The target is a polyketide cyclase from the bacterium Dyella.

Target sequence: MLSVSEAAELNVPADVVWKTLGDFGAADRYLDVVERCELRHHGSSVERLLHLRGGGLVHERLVQDCPHDRALRYTIVDSPLPVADYVSTLRVDALDGERCRVSWSATFDPDGAAEEQARDAVAAIYRMGFDGLRRLHAT

Starting binder sequence: SSRELRRALKRILFKPAFDLADELMEEAREERRERGEGEDDEAEDRESDEIIIIAMMLAIALANRQ

Predicted structure:
């Protein structure tokens, strides 16, 4: 079982970033590889479909939603990515009234790639997300 | 099964795509050193991330065309 943990400081208030990250259907706003994100309800479960640029579909399920702590946890139901048994946590912590720290972590197994390659791919996706959040909130 | 085929395609496509990405990242680091530009670790990390993401997205696109 592999783990990835990435964090970034943003010059954006925590509640502002959480409006975006805490919206499970808004992933296309900060992940450049996602062309479209669809929110789905499957029974009592909240799920999302991430339509990737160039084709491919990532199907994810929200497994824990803690808005009071600005945190959520989700898993992959089905995905073309080189990972298996993926569980992820997103968290936003206020640093002060105008800045926050975003933390994005996961545990998973490699699936179709070497261990370091799978870790590097997940970490790269997370850092792309931090850059997307900076751009989204820049002006 | 369709699931077994997808797993086999992952192995066939991702490993070589990421191996190529590793070679490209090595080549990019050497070119930066030759130009005297290799001191910015964050710029180097961003270039590496871009290469990795492109390789991953290409592998996914090829697998999805099946």
């Amino acid at each position: 079982m592999l783990s990835v943990s990435e964090a970034a400081e943003l010059n954006v208030p925590a509640d502002v970033v959480w409006k975006t990250l805490g919206d499970f259907g808004a992933a296309d706003r900060y992940l450049d590889v996602v062309e479209r994100c669809e929110l789905r309800h499957h029974g009592s479960s909240v799920e999302r479909l991430l339509h990737l640029r160039g084709g491919g579909l990532v199907h994810e399920r929200l497994v824990q939603d803690c808005p009071h702590d600005r945190a959520l946890r989700y898993t992959i139901v089905d995905s073309p990515l080189p990972v298996a048994d993926y569980v992820s946590t997103l968290r936003v912590d206020a640093l002060d009234g105008e800045r926050c720290r975003v933390s994005w972590s996961a545990t998973f197994d490699p699936d179709g790639a070497a261990e370091e390659q799978a870790r590097d791919a997940v970490a790269a996706i997370y850092r792309m997300g931090f850059d997307g959040l900076r751009r989204l909130h820049a002006t | 099964s369709s699931r077994e085929l997808r797993r086999a395609l992952k192995r066939i496509l991702f490993k070589p795509a990421f191996d190529l990405a590793d070679e490209l990242m090595e080549e990019a680091r050497e070119e930066r050193r030759e130009r005297g530009e290799g001191e910015d670790d964050e710029a180097e990390d961003r270039e590496s991330d871009e290469i990795i993401i492109i390789a991953m997205m290409l592998a996914i696109a090829l697998a999805n065309r099946q």

The site on the target combines a helix face running from Gln117 to Asp131, loops around Pro80 and Gly112, and a patch around Val33 and Leu52. Its middle is largely nonpolar, with charged residues along the rim. The 66-residue minibinder meets it with two helices: helix 1 lies mainly over the loops, while helix 2 reaches from the target's helix to the patch.

All the structures and binding outcomes here come from computation, and none has been measured. Each round makes replacements in the binder and compares the result with the reference, the best design so far.

## Round 1: Positions 14, 15 and 60

What do F14Y, K15N and I60V do to the starting design? Predicted affinity falls sharply. In the reference, binder Phe14 rests on the target's Pro80, Leu81 and Pro82, Lys15 makes a backbone hydrogen bond to target Gly112, and Ile60 covers target Leu52 and Pro80. The variant cannot be placed reliably, so its contacts are unknown and no single replacement can be blamed.

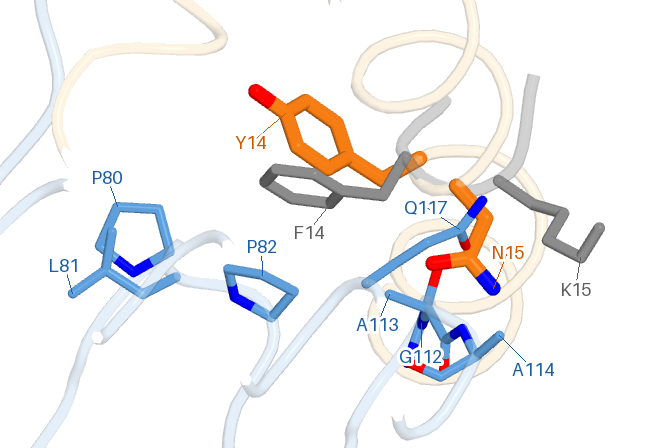
F14Y and K15N are overlaid on the reference pose near target Pro80, Pro82 and Gly112, with old side chains gray, new ones orange and target residues blue. These views use one predicted model apiece and draw its polar contacts as dashes; the discussion ignores those that don't recur across predictions.

## Round 2: Positions 10, 46 and 53

How do K10I, R46Y and I53G fare? They are predicted to impair binding severely. Binder Lys10 and Arg46 form salt bridges with target Asp111 and Asp131, which uncharged replacements cannot keep. Glycine also removes the side chain lying against target Ala124 and Met128 and tends to loosen a helix. Any of these could explain why no dependable pose emerges.

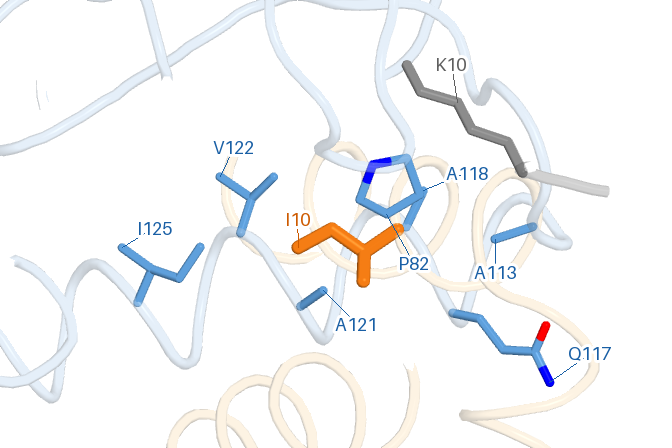
K10I is overlaid on the reference pose, with target Pro82, Ala113 and Gln117 among the residues drawn.

## Round 3: Positions 11, 18 and 46

What follows from R11Y, F18E and R46Q? Predicted affinity decreases greatly, and the pose becomes uncertain. Binder Phe18 sits among target Pro82, Ala113, Gln117 and Ala121, where burying a charged glutamate is probably costly. The other replacements alter the residue beside target Gly112 and remove the charge that pairs with target Asp131.

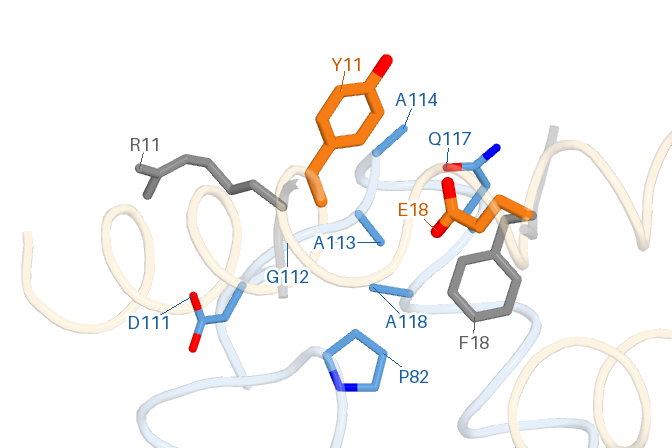
F18E and R11Y are superimposed on the reference pose beside target Pro82, Gly112 and Gln117.

## Round 4: Positions 19, 49 and 60

Where do D19K, D49Q and I60L lead? They are predicted to diminish binding greatly. In the reference, binder Asp19 hydrogen-bonds to target Gln117, and binder Asp49 pairs with target Arg127. Both acids are lost, while leucine moves the branch point of the side chain facing target Leu52. Without a trustworthy pose, the new contacts cannot be read.

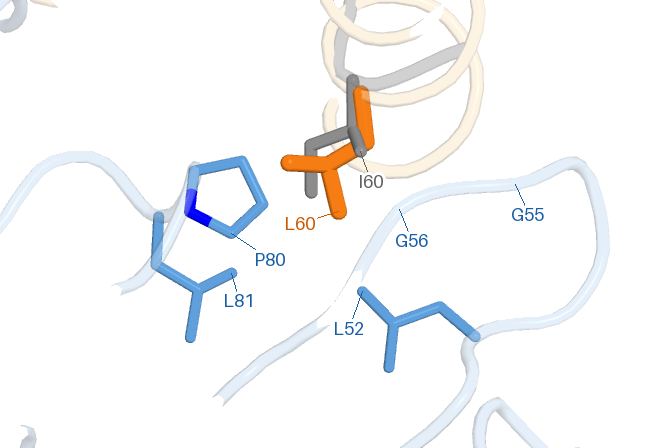
I60L appears with target Leu52, Gly55 and Pro80.

## Round 5: Positions 52, 57 and 60

What if helix 2 takes I52L, M57A and I60F? Predicted affinity falls steeply, with no clear placement on the target. Alanine is probably too short to replace binder Met57 against target Val33 and Leu52, and phenylalanine may crowd the neighboring surface. All the new residues are nonpolar, which suggests that shape matters as well as greasiness.

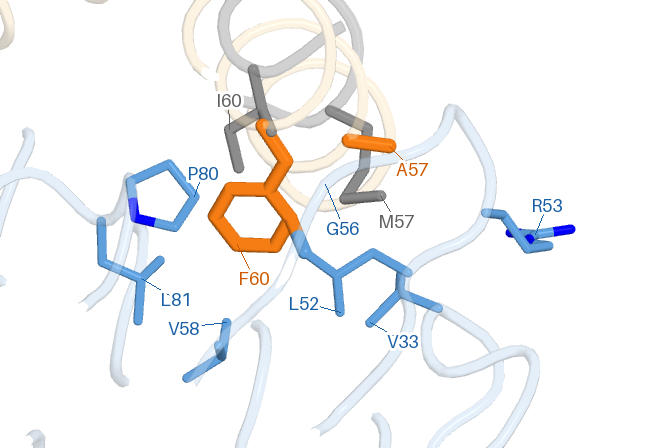
I60F and M57A are shown with target Val33, Leu52 and Pro80.

## Round 6: Positions 18, 46 and 52

How does the binder respond to F18W, R46L and I52L? Its predicted affinity decreases sharply. Tryptophan stays aromatic but may be too broad for the space between target Pro82 and Ala121, and leucine at binder position 46 cannot form a salt bridge with target Asp131. Both readings are inferences, since the variant has no reliable pose.

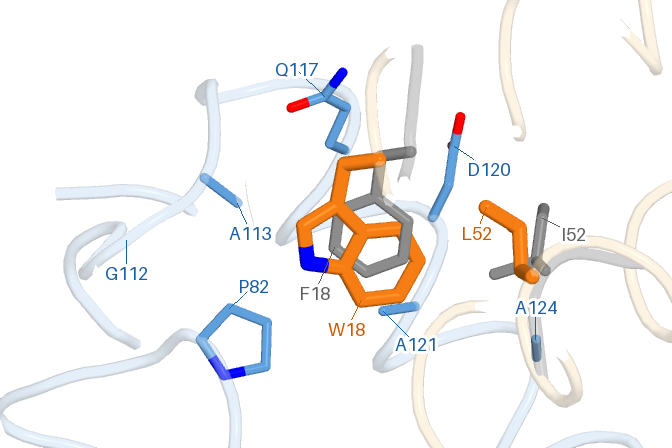
F18W and I52L are drawn with target Pro82, Gln117, Asp120 and Ala121.

## Round 7: Positions 15, 46 and 61

What comes of K15R, R46Y and A61P? The set is predicted to impair binding heavily, and its position is unresolved. Binder Ala61 only grazes target Gly54, but proline lacks the backbone hydrogen a helix uses and may kink helix 2. The salt bridge to target Asp131 is also given up again.

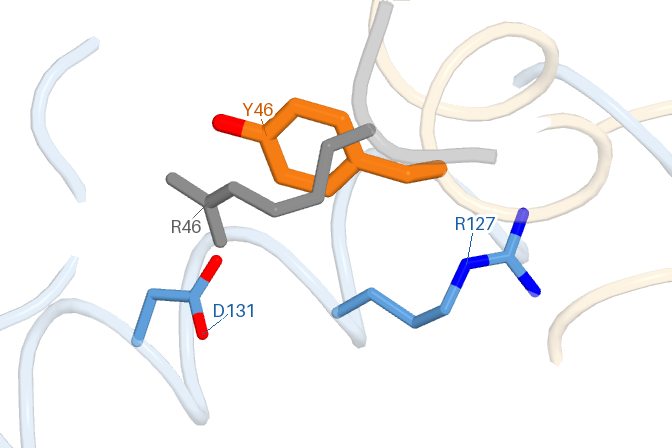
R46Y is laid over the reference pose next to target Arg127 and Asp131.

## Round 8: Positions 10, 57 and 60

What is the effect of K10V, M57D and I60V? Predicted affinity falls far, leaving no credible pose. Besides pairing with target Asp111, binder Lys10 hydrogen-bonds to the backbone of target Ser79 and Leu81, and a valine side chain can do neither. Aspartate would bring a charge to the target's nonpolar Val33 and Leu52, another plausible cost.

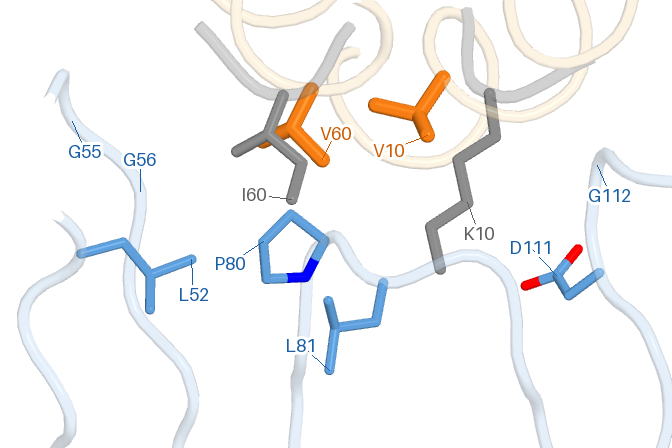
K10V and I60V are overlaid on the reference pose with target Leu52, Pro80 and Asp111.

## Round 9: Positions 14 and 45

How do F14Y and D45Q fare together? Predicted affinity rises. Binder Tyr14 keeps a ring against target Leu81 and Pro82 and adds a hydrogen bond to the backbone of target Pro80. Binder Gln45 leans on target Arg127, where aspartate makes no lasting contact, although binder Phe18 slips off target Ala121.

Either replacement could supply the gain. Since F14Y also appears in round 1, that loss probably depends on its companions. This variant becomes the reference.

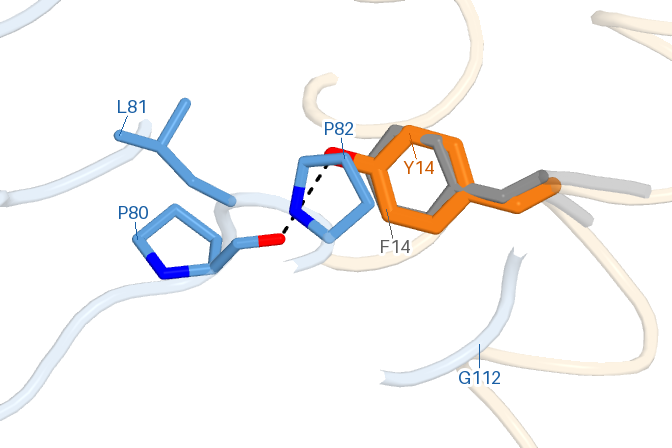
F14Y is shown with target Pro80, Leu81, Pro82 and Gly112.

## Round 10: Positions 15, 45 and 52

What happens with K15R, Q45H and I52V? Predicted affinity decreases. Binder His45 still meets target Arg127, Val52 still meets target Asp120 and Ala121, and Arg15 merely brushes the target around Gly112. Binder Arg3 even gains a salt bridge to target Asp78, so the contacts do not explain the decline. The reference stands.

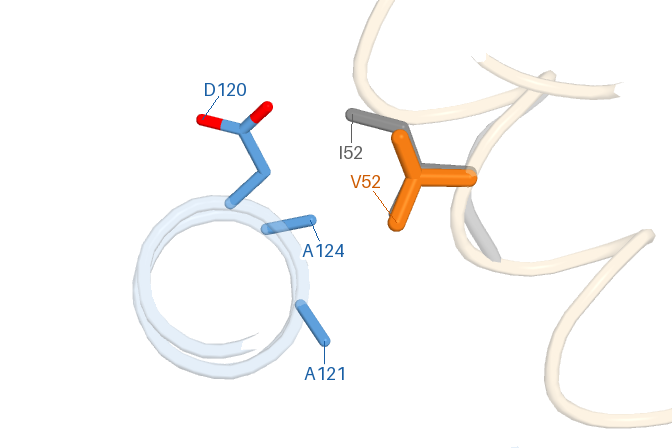
I52V appears beside target Asp120, Ala121 and Ala124.

## Round 11: Positions 52 and 56

What do I52L and M56I bring? Predicted affinity stays about level. Binder Leu52 keeps isoleucine's contacts with target Asp120 and Ala121. Position 56 trades target Leu81 and Ile125 for Ala121, and binder Asp19 loses its hydrogen bond to target Gln117. These positions seem to tolerate some nonpolar variation, making I52L a less likely culprit in rounds 5 and 6. Neither replacement is kept.

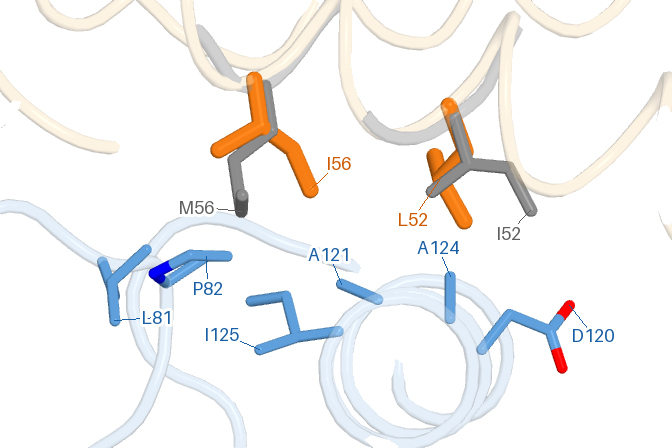
I52L and M56I are drawn with target Leu81, Asp120, Ala121 and Ile125.

## Round 12: Positions 7, 18 and 53

Where do R7Q, F18Y and I53F take the design? They are predicted to diminish binding sharply. Binder position 7 still skims target Asp111, and Tyr18 keeps phenylalanine's partners. Binder Phe53 retains target Ala124 and Met128 but loses Ile125, while binder Tyr14 shifts from target Leu81 and Pro82 onto Pro80. The added bulk may unsettle the binder's seating.

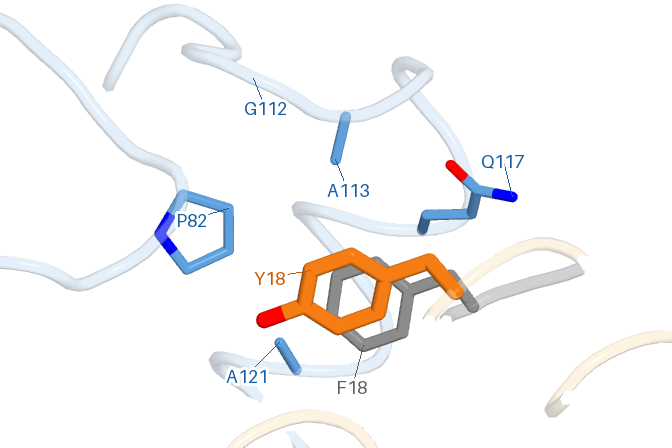
F18Y is shown among target Pro82, Ala113, Gln117 and Ala121.

## Round 13: Positions 11, 18 and 60

What about R11D, F18A and I60L? Predicted affinity falls steeply, and the pose is no longer well defined. Alanine removes the ring that covers target Pro82, Ala113 and Gln117. Aspartate replaces an arginine lying against target Gly112 and might be repelled by the adjacent Asp111. Reshaping binder Ile60 could add to the cost.

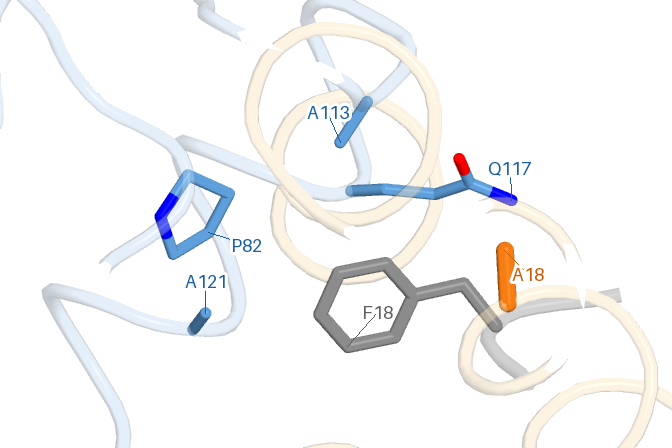
F18A is superimposed on the reference pose with target Pro82, Ala113 and Gln117.

## Round 14: Positions 14 and 57

How do Y14V and M57Y turn out? Predicted affinity decreases greatly. Binder Val14 hardly reaches target Pro80 and Pro82, giving up both tyrosine's packing and its hydrogen bond. Binder Tyr57 touches target Val33 and Arg53, just as methionine does in the reference. The contacts therefore point toward position 14, though the pair is never separated.

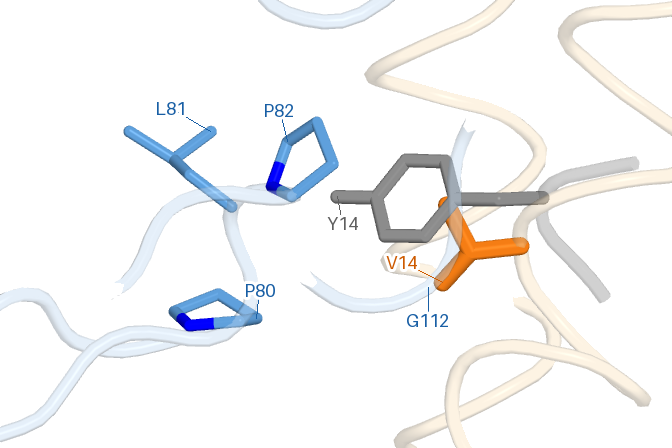
Y14V appears with target Pro80, Leu81 and Pro82.

## Round 15: Positions 14, 22 and 49

What results from Y14H, D22E and D49E? The combination is predicted to impair binding severely, with no convincing pose. Histidine may not reach the target's Pro80 backbone as tyrosine does. The glutamates keep their charge but add a carbon, which could misalign the hydrogen bond to target Gln117 and the salt bridge to target Arg127.

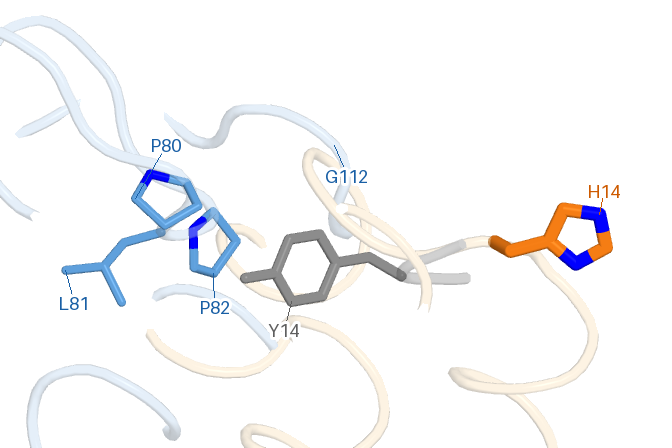
Y14H is laid over the reference pose beside target Pro80, Leu81 and Pro82.

## Round 16: Positions 53, 54 and 63

What if helix 2 takes I53V, I54E and A63M? These are predicted to boost binding. The smaller Val53 stays on target Ala124 and Met128 while leaving Ile125, binder Glu54 has no persistent partner, and binder Met63 lightly touches target Pro80.

On helix 1, Tyr14 gains target Ala113 and Phe18 regains target Ala121, while Arg11 eases off target Gly112 and Asp22 loses its hydrogen bond to target Gln117. The rings may now sit better, but no one replacement can claim the credit. All three enter the reference.

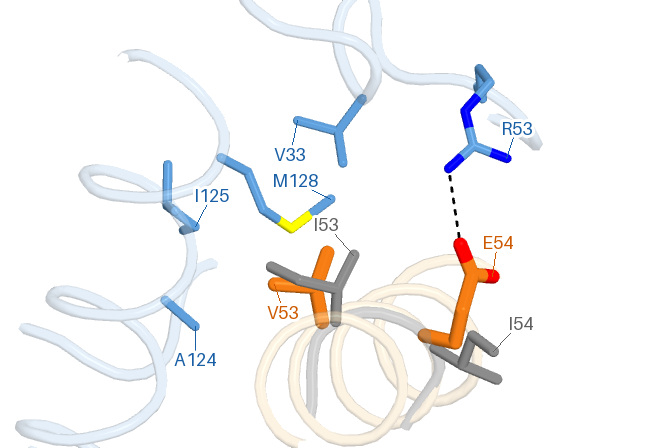
I53V and I54E are drawn with target Val33, Ala124, Ile125 and Met128.

## Round 17: Positions 10, 11 and 18

How does the design take K10E, R11T and F18I? Predicted affinity falls sharply. Binder Glu10 puts a negative charge near target Asp111 in place of lysine's salt bridge and hydrogen bonds. Binder Ile18 retains only target Gln117, and Thr11 makes no stable contact. Repulsion and lost packing probably both contribute, and the reference is unchanged.

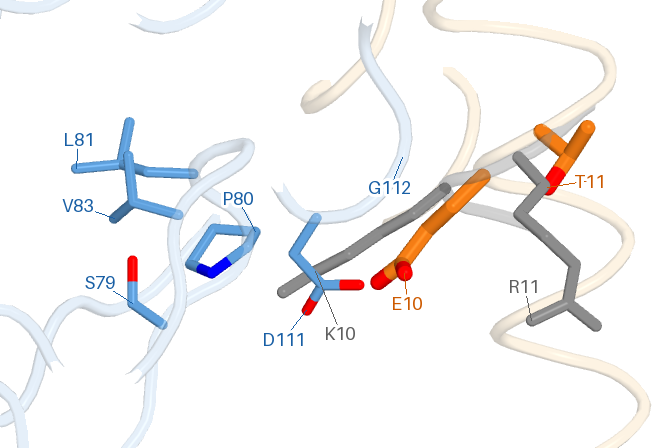
K10E and R11T are shown with target Ser79, Leu81, Asp111 and Gly112.

## Round 18: Positions 15, 16 and 39

What do K15S, P16I and E39G do? Predicted affinity increases, and the variant becomes the reference. None of the new residues holds a contact with the target. Binder Tyr14 gains target Gly112, but Arg6 loses its salt bridge to target Asp78 and Lys10 lets go of target Ser79 and Pro80, so contacts offer little explanation. Removing proline may regularize helix 1, or glycine may relax the binder's loop.

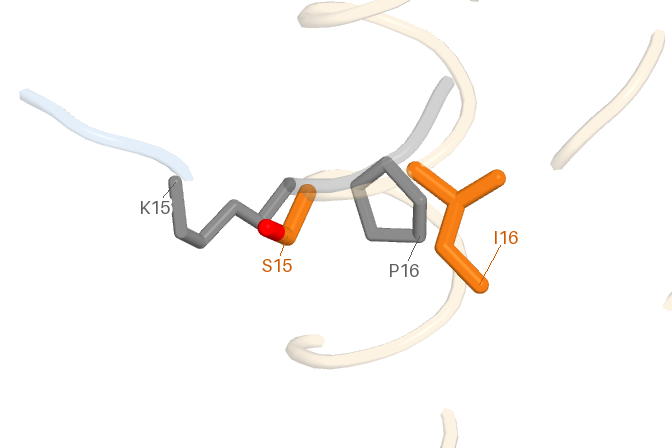
K15S and P16I are shown with no target residue near enough to draw.

## The resulting design

The round 18 variant is the best overall. It carries F14Y, K15S, P16I, E39G, D45Q, I53V, I54E and A63M, with a confidently modelled interface and predicted affinity far above that of the start.

Final binder sequence: SSRELRRALKRILYSIAFDLADELMEEAREERRERGEGGDDEAEQRESDEIIVEAMMLAIALMNRQ

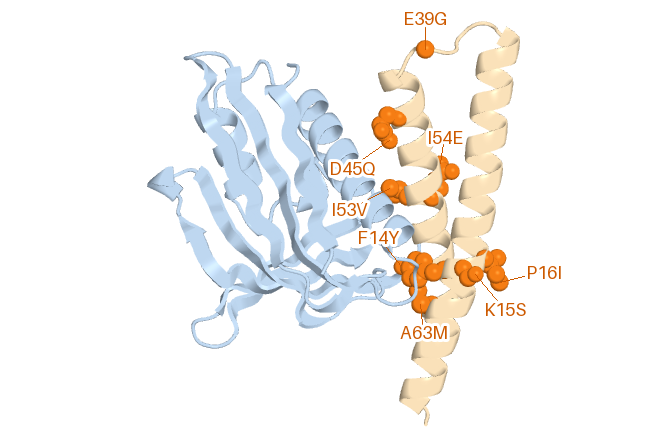
The whole final complex has the target in pale blue and the binder in pale orange, with side chains that differ from the start as orange spheres.

## What this target wants

On binder helix 1, the predictions favor Lys10 beside target Asp111, Tyr14 to cover the target's Pro80 loop and hydrogen-bond to its backbone, and Phe18 against target Ala113 and Gln117.

On helix 2, they favor a stripe of moderately sized nonpolar side chains. Binder Ile52, Val53 and Met56 meet the target's helix, with some latitude at 52 and 56, while binder Met57 and Ile60 cover the patch around target Leu52. At the rim, binder Arg46 and Asp49 complement target Asp131 and Arg127, and binder Gln45 also rests on that arginine.

The predictions argue against reversing the charge at binder position 10, removing the ring at 14, exchanging Phe18 or Ile60, dropping the rim salt bridges, and putting charge, added bulk or helix breakers along the nonpolar stripe. Because every round combines replacements, these preferences are inferred from patterns across the variants.